Target, an Lrp/AsnC ligand binding domain-containing protein from a Marine Group I thaumarchaeote: MNISYVLISCEVGAEKSILAELKSLESVKEVSGLFGGYDIIVKLEAMSEEEIKDIVVSKIRNLKKIRTIVVLTVKETQ

Starting design, a 79-residue minibinder: SEEEQIKFDIRIISEAMGEIKGEDPPASLEDFDSPEALEYEANLNEKISEHARSKGNEELAEQFREAAEDNRAKLEALQ

The predicted pose of the binder on its target:
Amino acid sequence: MNISYVLISCEVGAEKSILAELKSLESVKEVSGLFGGYDIIVKLEAMSEEEIKDIVVSKIRNLKKIRTIVVLTVKETQ
Amino acid sequence: SEEEQIKFDIRIISEAMGEIKGEDPPASLEDFDSPEALEYEANLNEKISEHARSKGNEELAEQFREAAEDNRAKLEALQ
């Protein structure tokens, strides 16, 4: 299993709408607000890094009022 | 509980992100594996790993340490 933490920066006031959209995605394990330079963190779980990248490009990037997306991909330890 | 562990992990990541003030990420979605993205991600993953280890979350620390090593391996292959 591949896990990614997606860090999102958005326009002021867009957080609630973006959080609602993210919570509707099947691969999302957790969504939370952040303090600091990013506004939102999403934990994704998928079978491969390529699947995670596809989710980000096709379902997250197209959300309105996103400024920046960073994807940090890790693997579960054994 | 699993839900509590996920929230603790996210809290650790959030704290580490707070220490990285004022830096805009150079990475973009179309440049996932660009040298700039790999370097930014490696540094970020390492800082998250260090913070997680300082809080006793060895599993999260190892996950992010390994991710930083993967970023650096990809970066080295491009040079």
């Amino acid at each position: 299993m591949n896990i990614s933490y997606v860090l999102i920066s958005c326009e002021v006031g867009a957080e609630k709408s973006i959080l609602a959209e993210l919570k509707s995605l099947e691969s999302v394990k957790e969504v939370s607000g952040l303090f600091g330079g990013y506004d939102i963190i999403v934990k994704l779980e998928a079978m491969s890094e390529e699947e995670i990248k596809d989710i980000v490009v096709s379902k997250i990037r197209n959300l309105k009022k996103i400024r920046t997306i960073v994807v940090l991909t890790v693997k579960e330890t054994q | 509980s699993e839900e509590e562990q996920i929230k603790f992990d996210i809290r650790i990541i959030s704290e580490a992100m707070g220490e990285i003030k004022g830096e805009d990420p150079p990475a973009s979605l179309e440049d996932f594996d660009s040298p700039e993205a790999l370097e930014y991600e490696a540094n970020l993953n390492e800082k998250i790993s260090e913070h997680a280890r300082s809080k006793g979350n060895e599993e999260l620390a190892e996950q992010f340490r390994e991710a930083a090593e993967d970023n650096r391996a990809k970066l080295e292959a491009l040079q």

The site is mostly a face of the target's strands, where Y5, L7, I41, V70, L72 and V74 offer nonpolar surface, with charged residues and loops around it. The binder has three helices. Helix 1 lies against target E30, Y5, I41 and L7, and the loop after it reaches target Y38 and V71. Helix 2 covers target V70 and L72, and helix 3 extends to target V74 and T77.

Every structure and outcome here reflects a model's prediction of the interface, not a laboratory measurement. Each trial mutates the baseline, the best design so far. Target residues are labelled as such, and all others belong to the binder.

## Trial 1

With K7M, M17H, L29M and L44Y, predicted affinity drops sharply. The mutant has no reliable docked position, so its contacts cannot be read. In the baseline, M17 rests on target L7 and Y38, and L44 on target L72, while K7 and L29 only graze the target. A polar histidine or a bulky tyrosine may fit those nonpolar contacts poorly, though neither is tested alone.

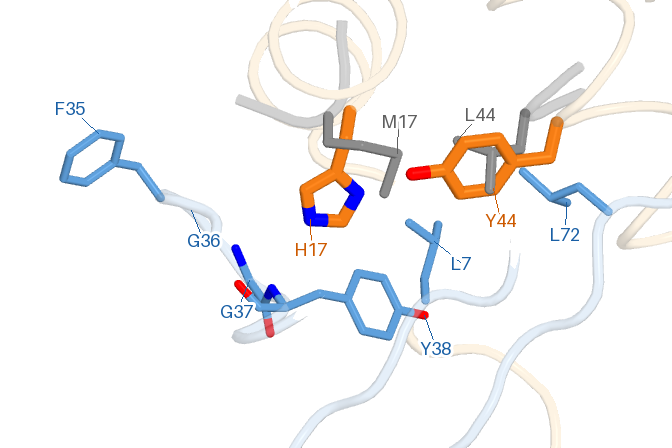
M17H and L44Y near target L7, Y38 and L72, with old side chains gray, new ones orange and target residues blue. Only one of the repeated predictions is pictured each time, with dashes for its possible hydrogen bonds; the description keeps to bonds found in a majority of the models.

## Trial 2

Relative to the baseline, I6T, I10M, E41M and E59R are predicted to strengthen the association with the target. In helix 1, I10 touches only target E30, whereas the longer, flexible M10 also reaches target Y5, V31, I41 and V42. T6 keeps the packing of I6 and adds a hydrogen bond to target K43. M41 offers target L72 an uncharged neighbor in place of glutamate, while R59 gives up a hydrogen bond to target T77. The broader packing is a plausible cause, but the credit is shared. All four mutations enter the baseline.

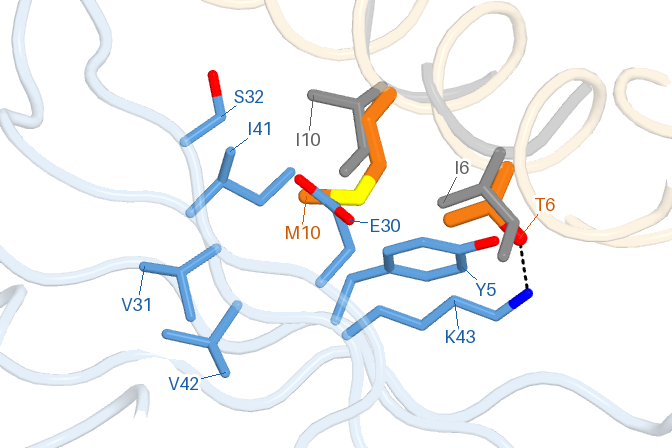
I10M and I6T beside target Y5, E30, I41 and K43.

## Trial 3

E2D, L29Y, L60A and A67S yield a binder expected to grip the target far less firmly than the baseline. In the loop, L29 packs against target V70, but Y29 merely brushes target I69. A60 loses a faint contact with target Y5, and F64 leaves target L72. Neither a new hydrogen bond from S67 to the backbone of target K75 nor relief of the like-charge pairing between E2 and target E45 makes up the difference.

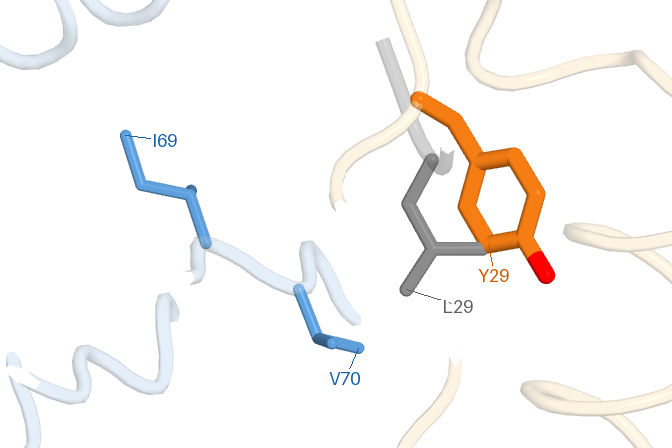
L29Y next to target I69 and V70.

## Trial 4

S14K leaves predicted affinity about level. S14, in helix 1, hardly reaches target L34. The long lysine lies across target S32, L34 and I41, hydrogen bonding to target S32 and the backbone of target G33. Elsewhere, M10 loses target V31 and D33 loses its salt bridge to target K53, so gains and losses may cancel. The baseline keeps S14.

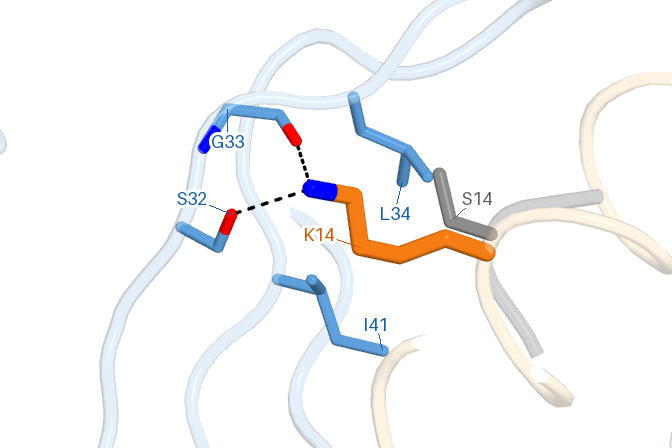
S14K with target S32, G33, L34 and I41.

## Trial 5

Against the baseline, I13F, G18V, F32M and R59N weaken the predicted association. F13 meets the same target Y5 and I41 as isoleucine, V18 settles against target F35, and N59 stays marginal. M32 retains target V71 and trades target K53 for target V70. Meanwhile, T6 loses its hold on target K43. Extra bulk at 13 and 18 might displace helix 1, but the contacts identify no single cause.

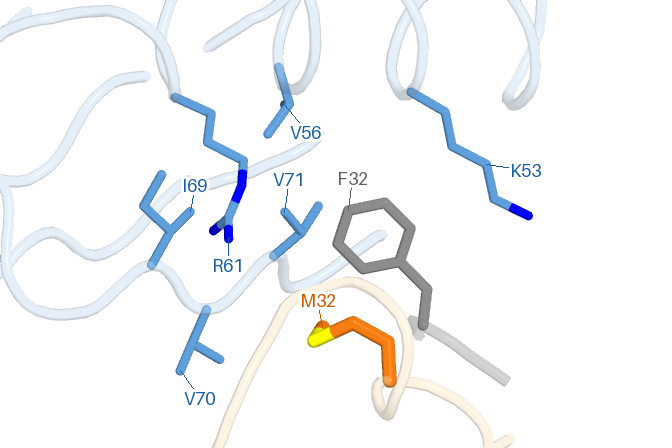
F32M near target K53, V70 and V71.

## Trial 6

T6I and S14A give a binder modelled to hold the target about as firmly as the baseline, which stays unchanged. I6 still touches target E30 but has no hydroxyl to bond with target K43, while A14 gains packing on target L34. Either that bond is dispensable or the new packing offsets its loss.

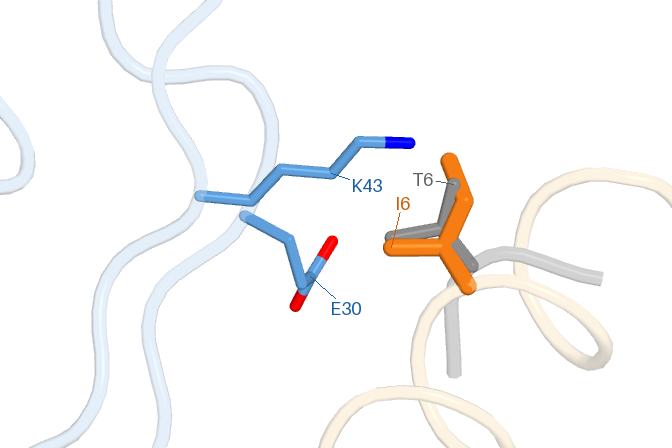
T6I beside target E30 and K43.

## Trial 7

With F32Q, predicted affinity rises. The phenylalanine in the loop leans on target K53 and V71. Glutamine keeps the latter contact and adds a hydrogen bond to the backbone of target V71. An exposed strand backbone offers polar groups that an amide can pair with and a phenyl ring cannot, which likely explains the gain. It comes even though F64 leaves target L72, A67 leaves target V74, and the D33 salt bridge goes. Q32 joins the baseline.

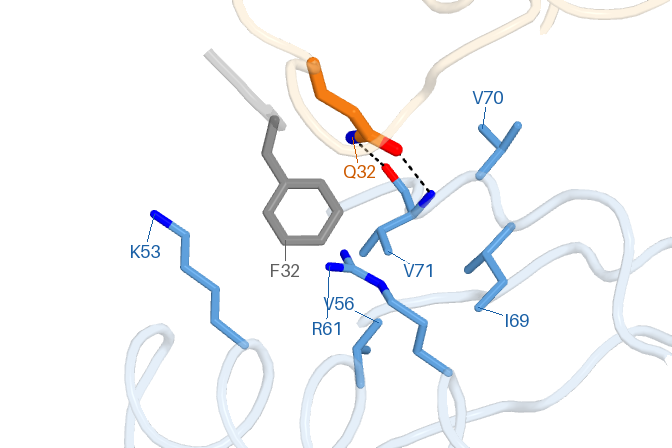
F32Q near target K53, V70 and V71.

## Trial 8

Compared with the baseline, M10I, L29A, Q32E and H51F are predicted to loosen the association. I10 no longer reaches target V31, V42 or K43, and A29 loses the stretch from target T68 to V70. E32 forfeits the bond to target V71, perhaps because a carboxylate cannot donate a hydrogen bond as an amide can. Position 51 makes no steady contact either way. Y40 also loses its bond to target Y38, leaving several candidate causes.

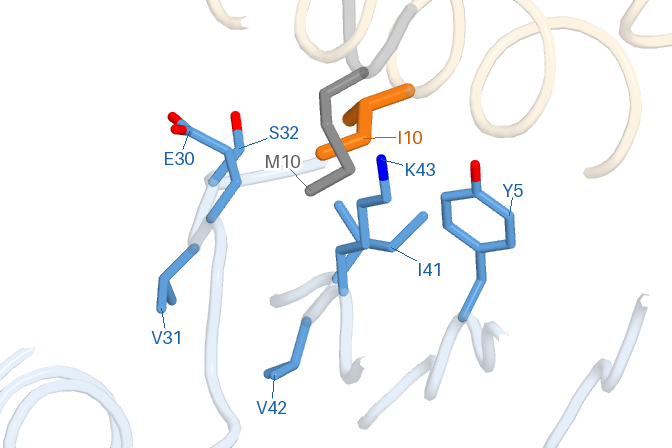
M10I among target Y5, V31, I41, V42 and K43.

## Trial 9

E30S and R59K produce a binder with a weaker predicted grip than the baseline. The binder's E30, in the loop, forms a salt bridge with target R61, which the short, neutral serine cannot replace. P25 also comes away from target Y38 and T68. Since position 59 only grazes target T77 with either side chain, the loosened loop is the likelier explanation.

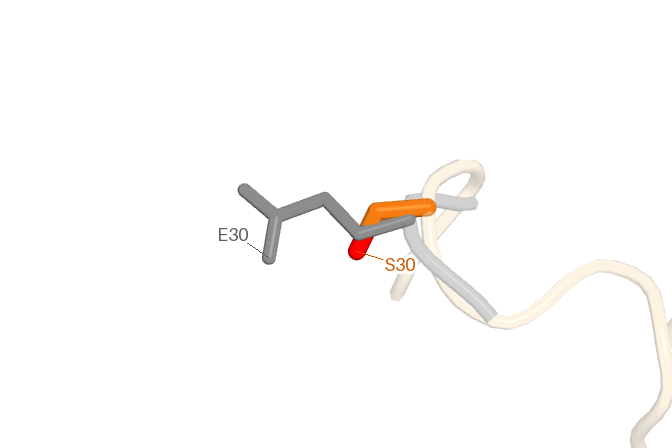
E30S, with the old binder laid onto the new pose and no target residue close enough to draw.

## Trial 10

P25Y and F64T send predicted affinity steeply down. P25 sits against target Y38 and T68, and F64, in helix 3, covers target Y5 and V74. Neither replacement keeps a steady contact. Proline may help shape the loop, and threonine is probably too small to stand in for an aromatic ring, but their effects cannot be separated.

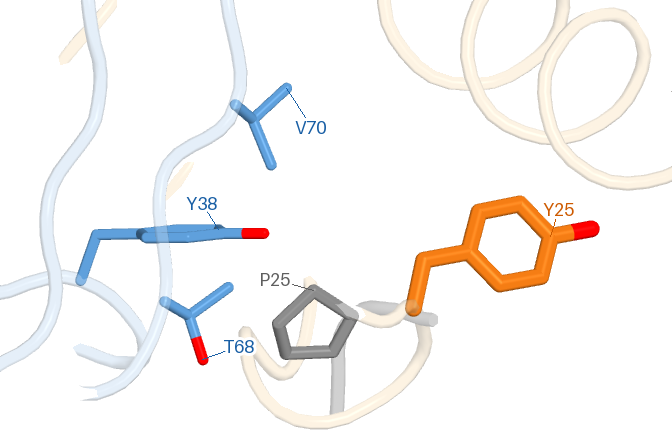
P25Y near target Y38, T68 and V70.

## Trial 11

Relative to the baseline, E66Q does not appreciably alter the predicted association. E66, in helix 3, just brushes target K75, and glutamine makes no steady contact. That charge appears to contribute little, and the baseline stands.

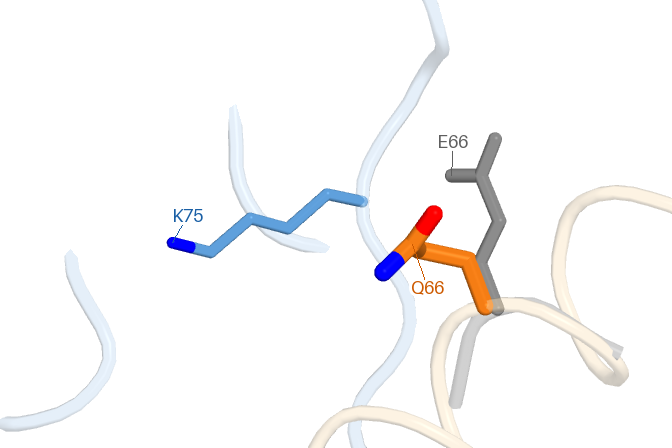
E66Q near target K75.

## Trial 12

E30M and E66P yield a binder expected to hold on less tightly than the baseline. M30 still packs against target R61 but cannot form the salt bridge. This echoes trial 9 and suggests that the charge matters. However, P66, while as marginal to target K75 as glutamate, may distort helix 3, since proline lacks the backbone NH that helices rely on.

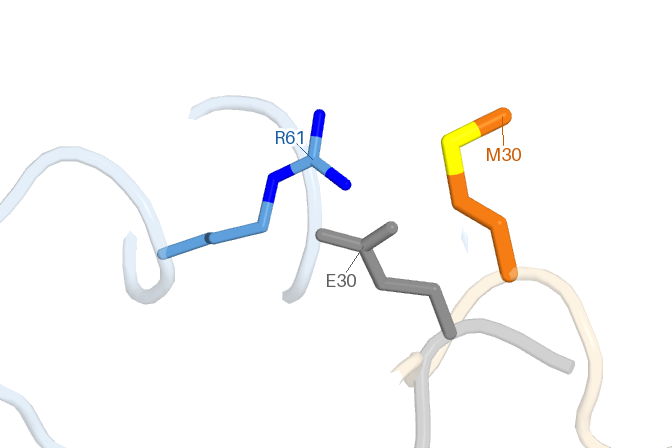
E30M beside target R61.

## Trial 13

With A37M, predicted affinity is essentially flat. This helix 2 position has no steady target contact before or after, so the larger side chain seems to find nothing to bind. Nearby contacts shuffle, with P25 gaining target V70, and the mutation is not kept.

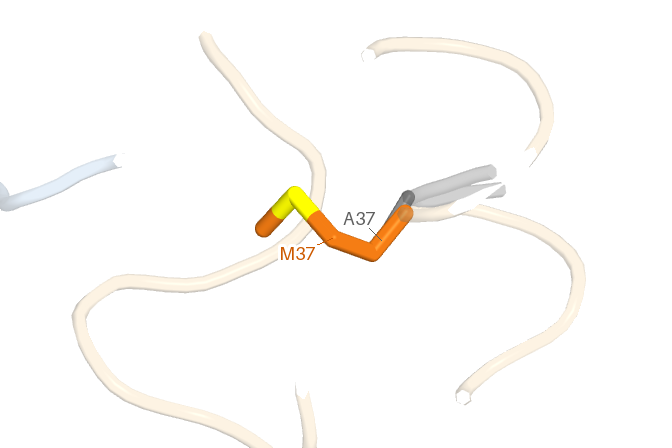
A37M, with no target residue close enough to draw.

## Trial 14

Against the baseline, L60A and E66M greatly weaken the computed association. M66 gains packing on target K75 and D9 bonds to target Y5, but Y40 loses its bond to target Y38. L60 only skims target Y5, so its direct contact hardly explains the drop. Yet L60A also accompanies the large loss in trial 3, hinting that leucine supports the binder's own fold.

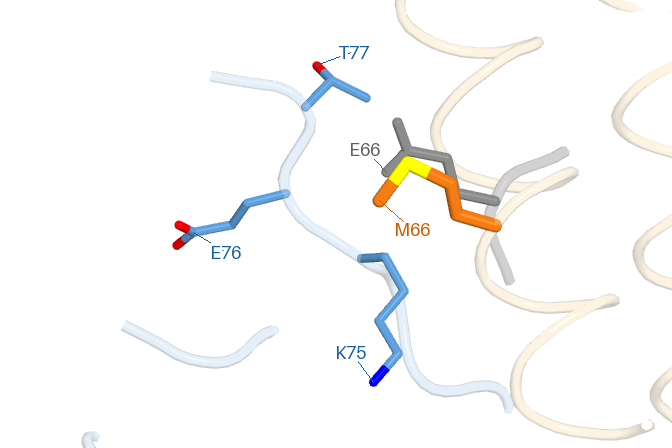
E66M near target K75, E76 and T77.

## Trial 15

I13L and H51F give a binder predicted to grip more firmly than the baseline. L13 contacts target Y5 and I41 just as I13 does, and position 51, in helix 2, remains off the interface. The gains are nearby in helix 1: S14 bonds to target S32 and M17 reaches target L34, although M10 releases target V42 and K43. Leucine, which favors helices more than isoleucine, may seat this helix better, or F51 may stabilize the fold. Both are carried forward.

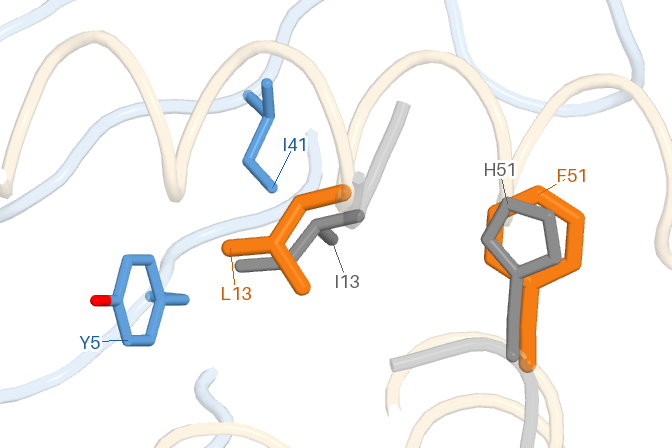
I13L and H51F, with target Y5 and I41.

## Trial 16

With T6I, M10L, S14A and N45L, predicted affinity falls a long way. I6 and A14 cannot make the hydrogen bonds to target K43 and S32, L10 loses target V31, and Q32 loses its bond to target V71. Added packing from L45 onto target L72 does not compensate. T6I and S14A were tolerated in trial 6, which casts suspicion on the other two, although the baseline has since changed.

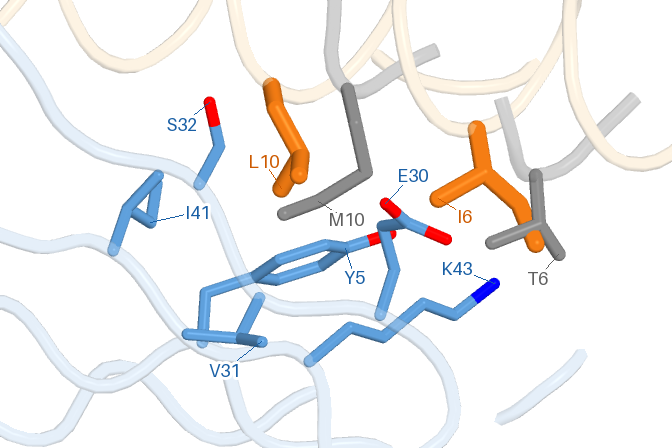
M10L and T6I beside target Y5, E30, V31, I41 and K43.

## Trial 17

Compared with the baseline, K74R leaves the predicted association much the same. The starting design's salt bridge from K74 to target E49 is already absent, and arginine does not restore it. The baseline retains lysine.

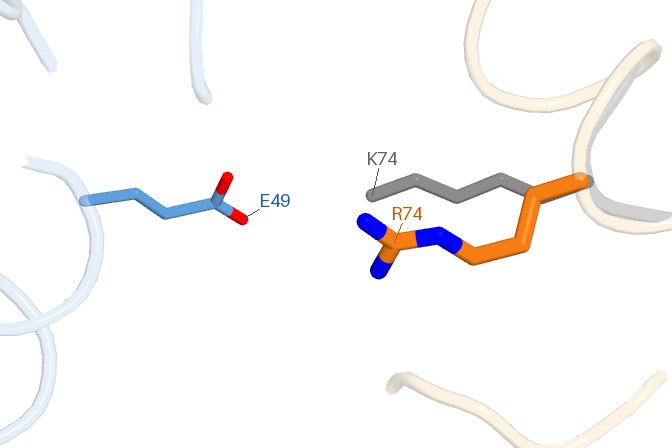
K74R with target E49.

## Trial 18

L29Y, Y40D, F64L and D70S yield a binder modelled to grip far less firmly than the baseline. The pose shifts, and Y29 lies against target K53, V56, V57 and V71 instead of target V70. D40 loses tyrosine's bond to target Y38 and its packing on target V70. L64 keeps target V74 but not target Y5, and S70 drops a salt bridge to target K75. These combined losses probably outweigh the new contacts.

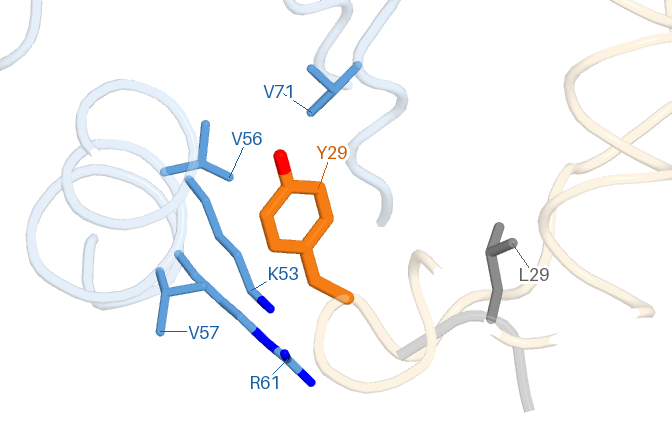
L29Y near target K53, V56, V57 and V71, with the old binder laid onto the new pose.

## The best design

The overall best comes from trial 15: SEEEQTKFDMRILSEAMGEIKGEDPPASLEDQDSPEALEYMANLNEKISEFARSKGNERLAEQFREAAEDNRAKLEALQ

It carries I6T, I10M, I13L, F32Q, E41M, H51F and E59R. Its interface is modelled with confidence, and its predicted binding is far better than that of the starting design.

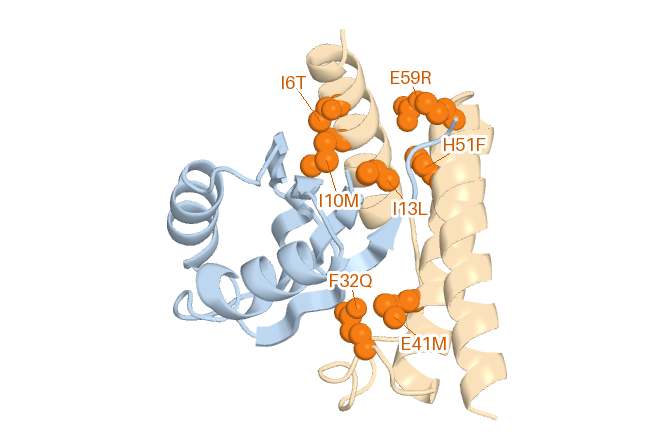
The final complex, with the target pale blue, the binder pale orange and side chains that differ from the start as orange spheres.

## What this target wants

The predictions favor nonpolar cover across the strand face: methionine at 10 and leucine at 13 over target Y5 and I41, M17 on target L7, M41 and L44 on target L72, and an aromatic F64 spanning target Y5 and V74. P25 and L29 hold the loop against target Y38 and V70.

Around that patch, they favor well-placed polar groups. The clearest is glutamine at 32, bonding to the backbone of target V71. Y40 bonds to target Y38, and T6 and S14 to target K43 and S32, though these last two look less essential. Glutamate at 30 also seems worth keeping, although its bridge to target R61 is not a steady feature of the final model.

Designs fare worse in the predictions when they shrink L60 or F64, or replace M10, L29 or Y40, though each of those changes comes bundled with others. Single swaps at peripheral positions 37, 66 and 74 bring no predicted gain, and extra contacts alone do not guarantee one.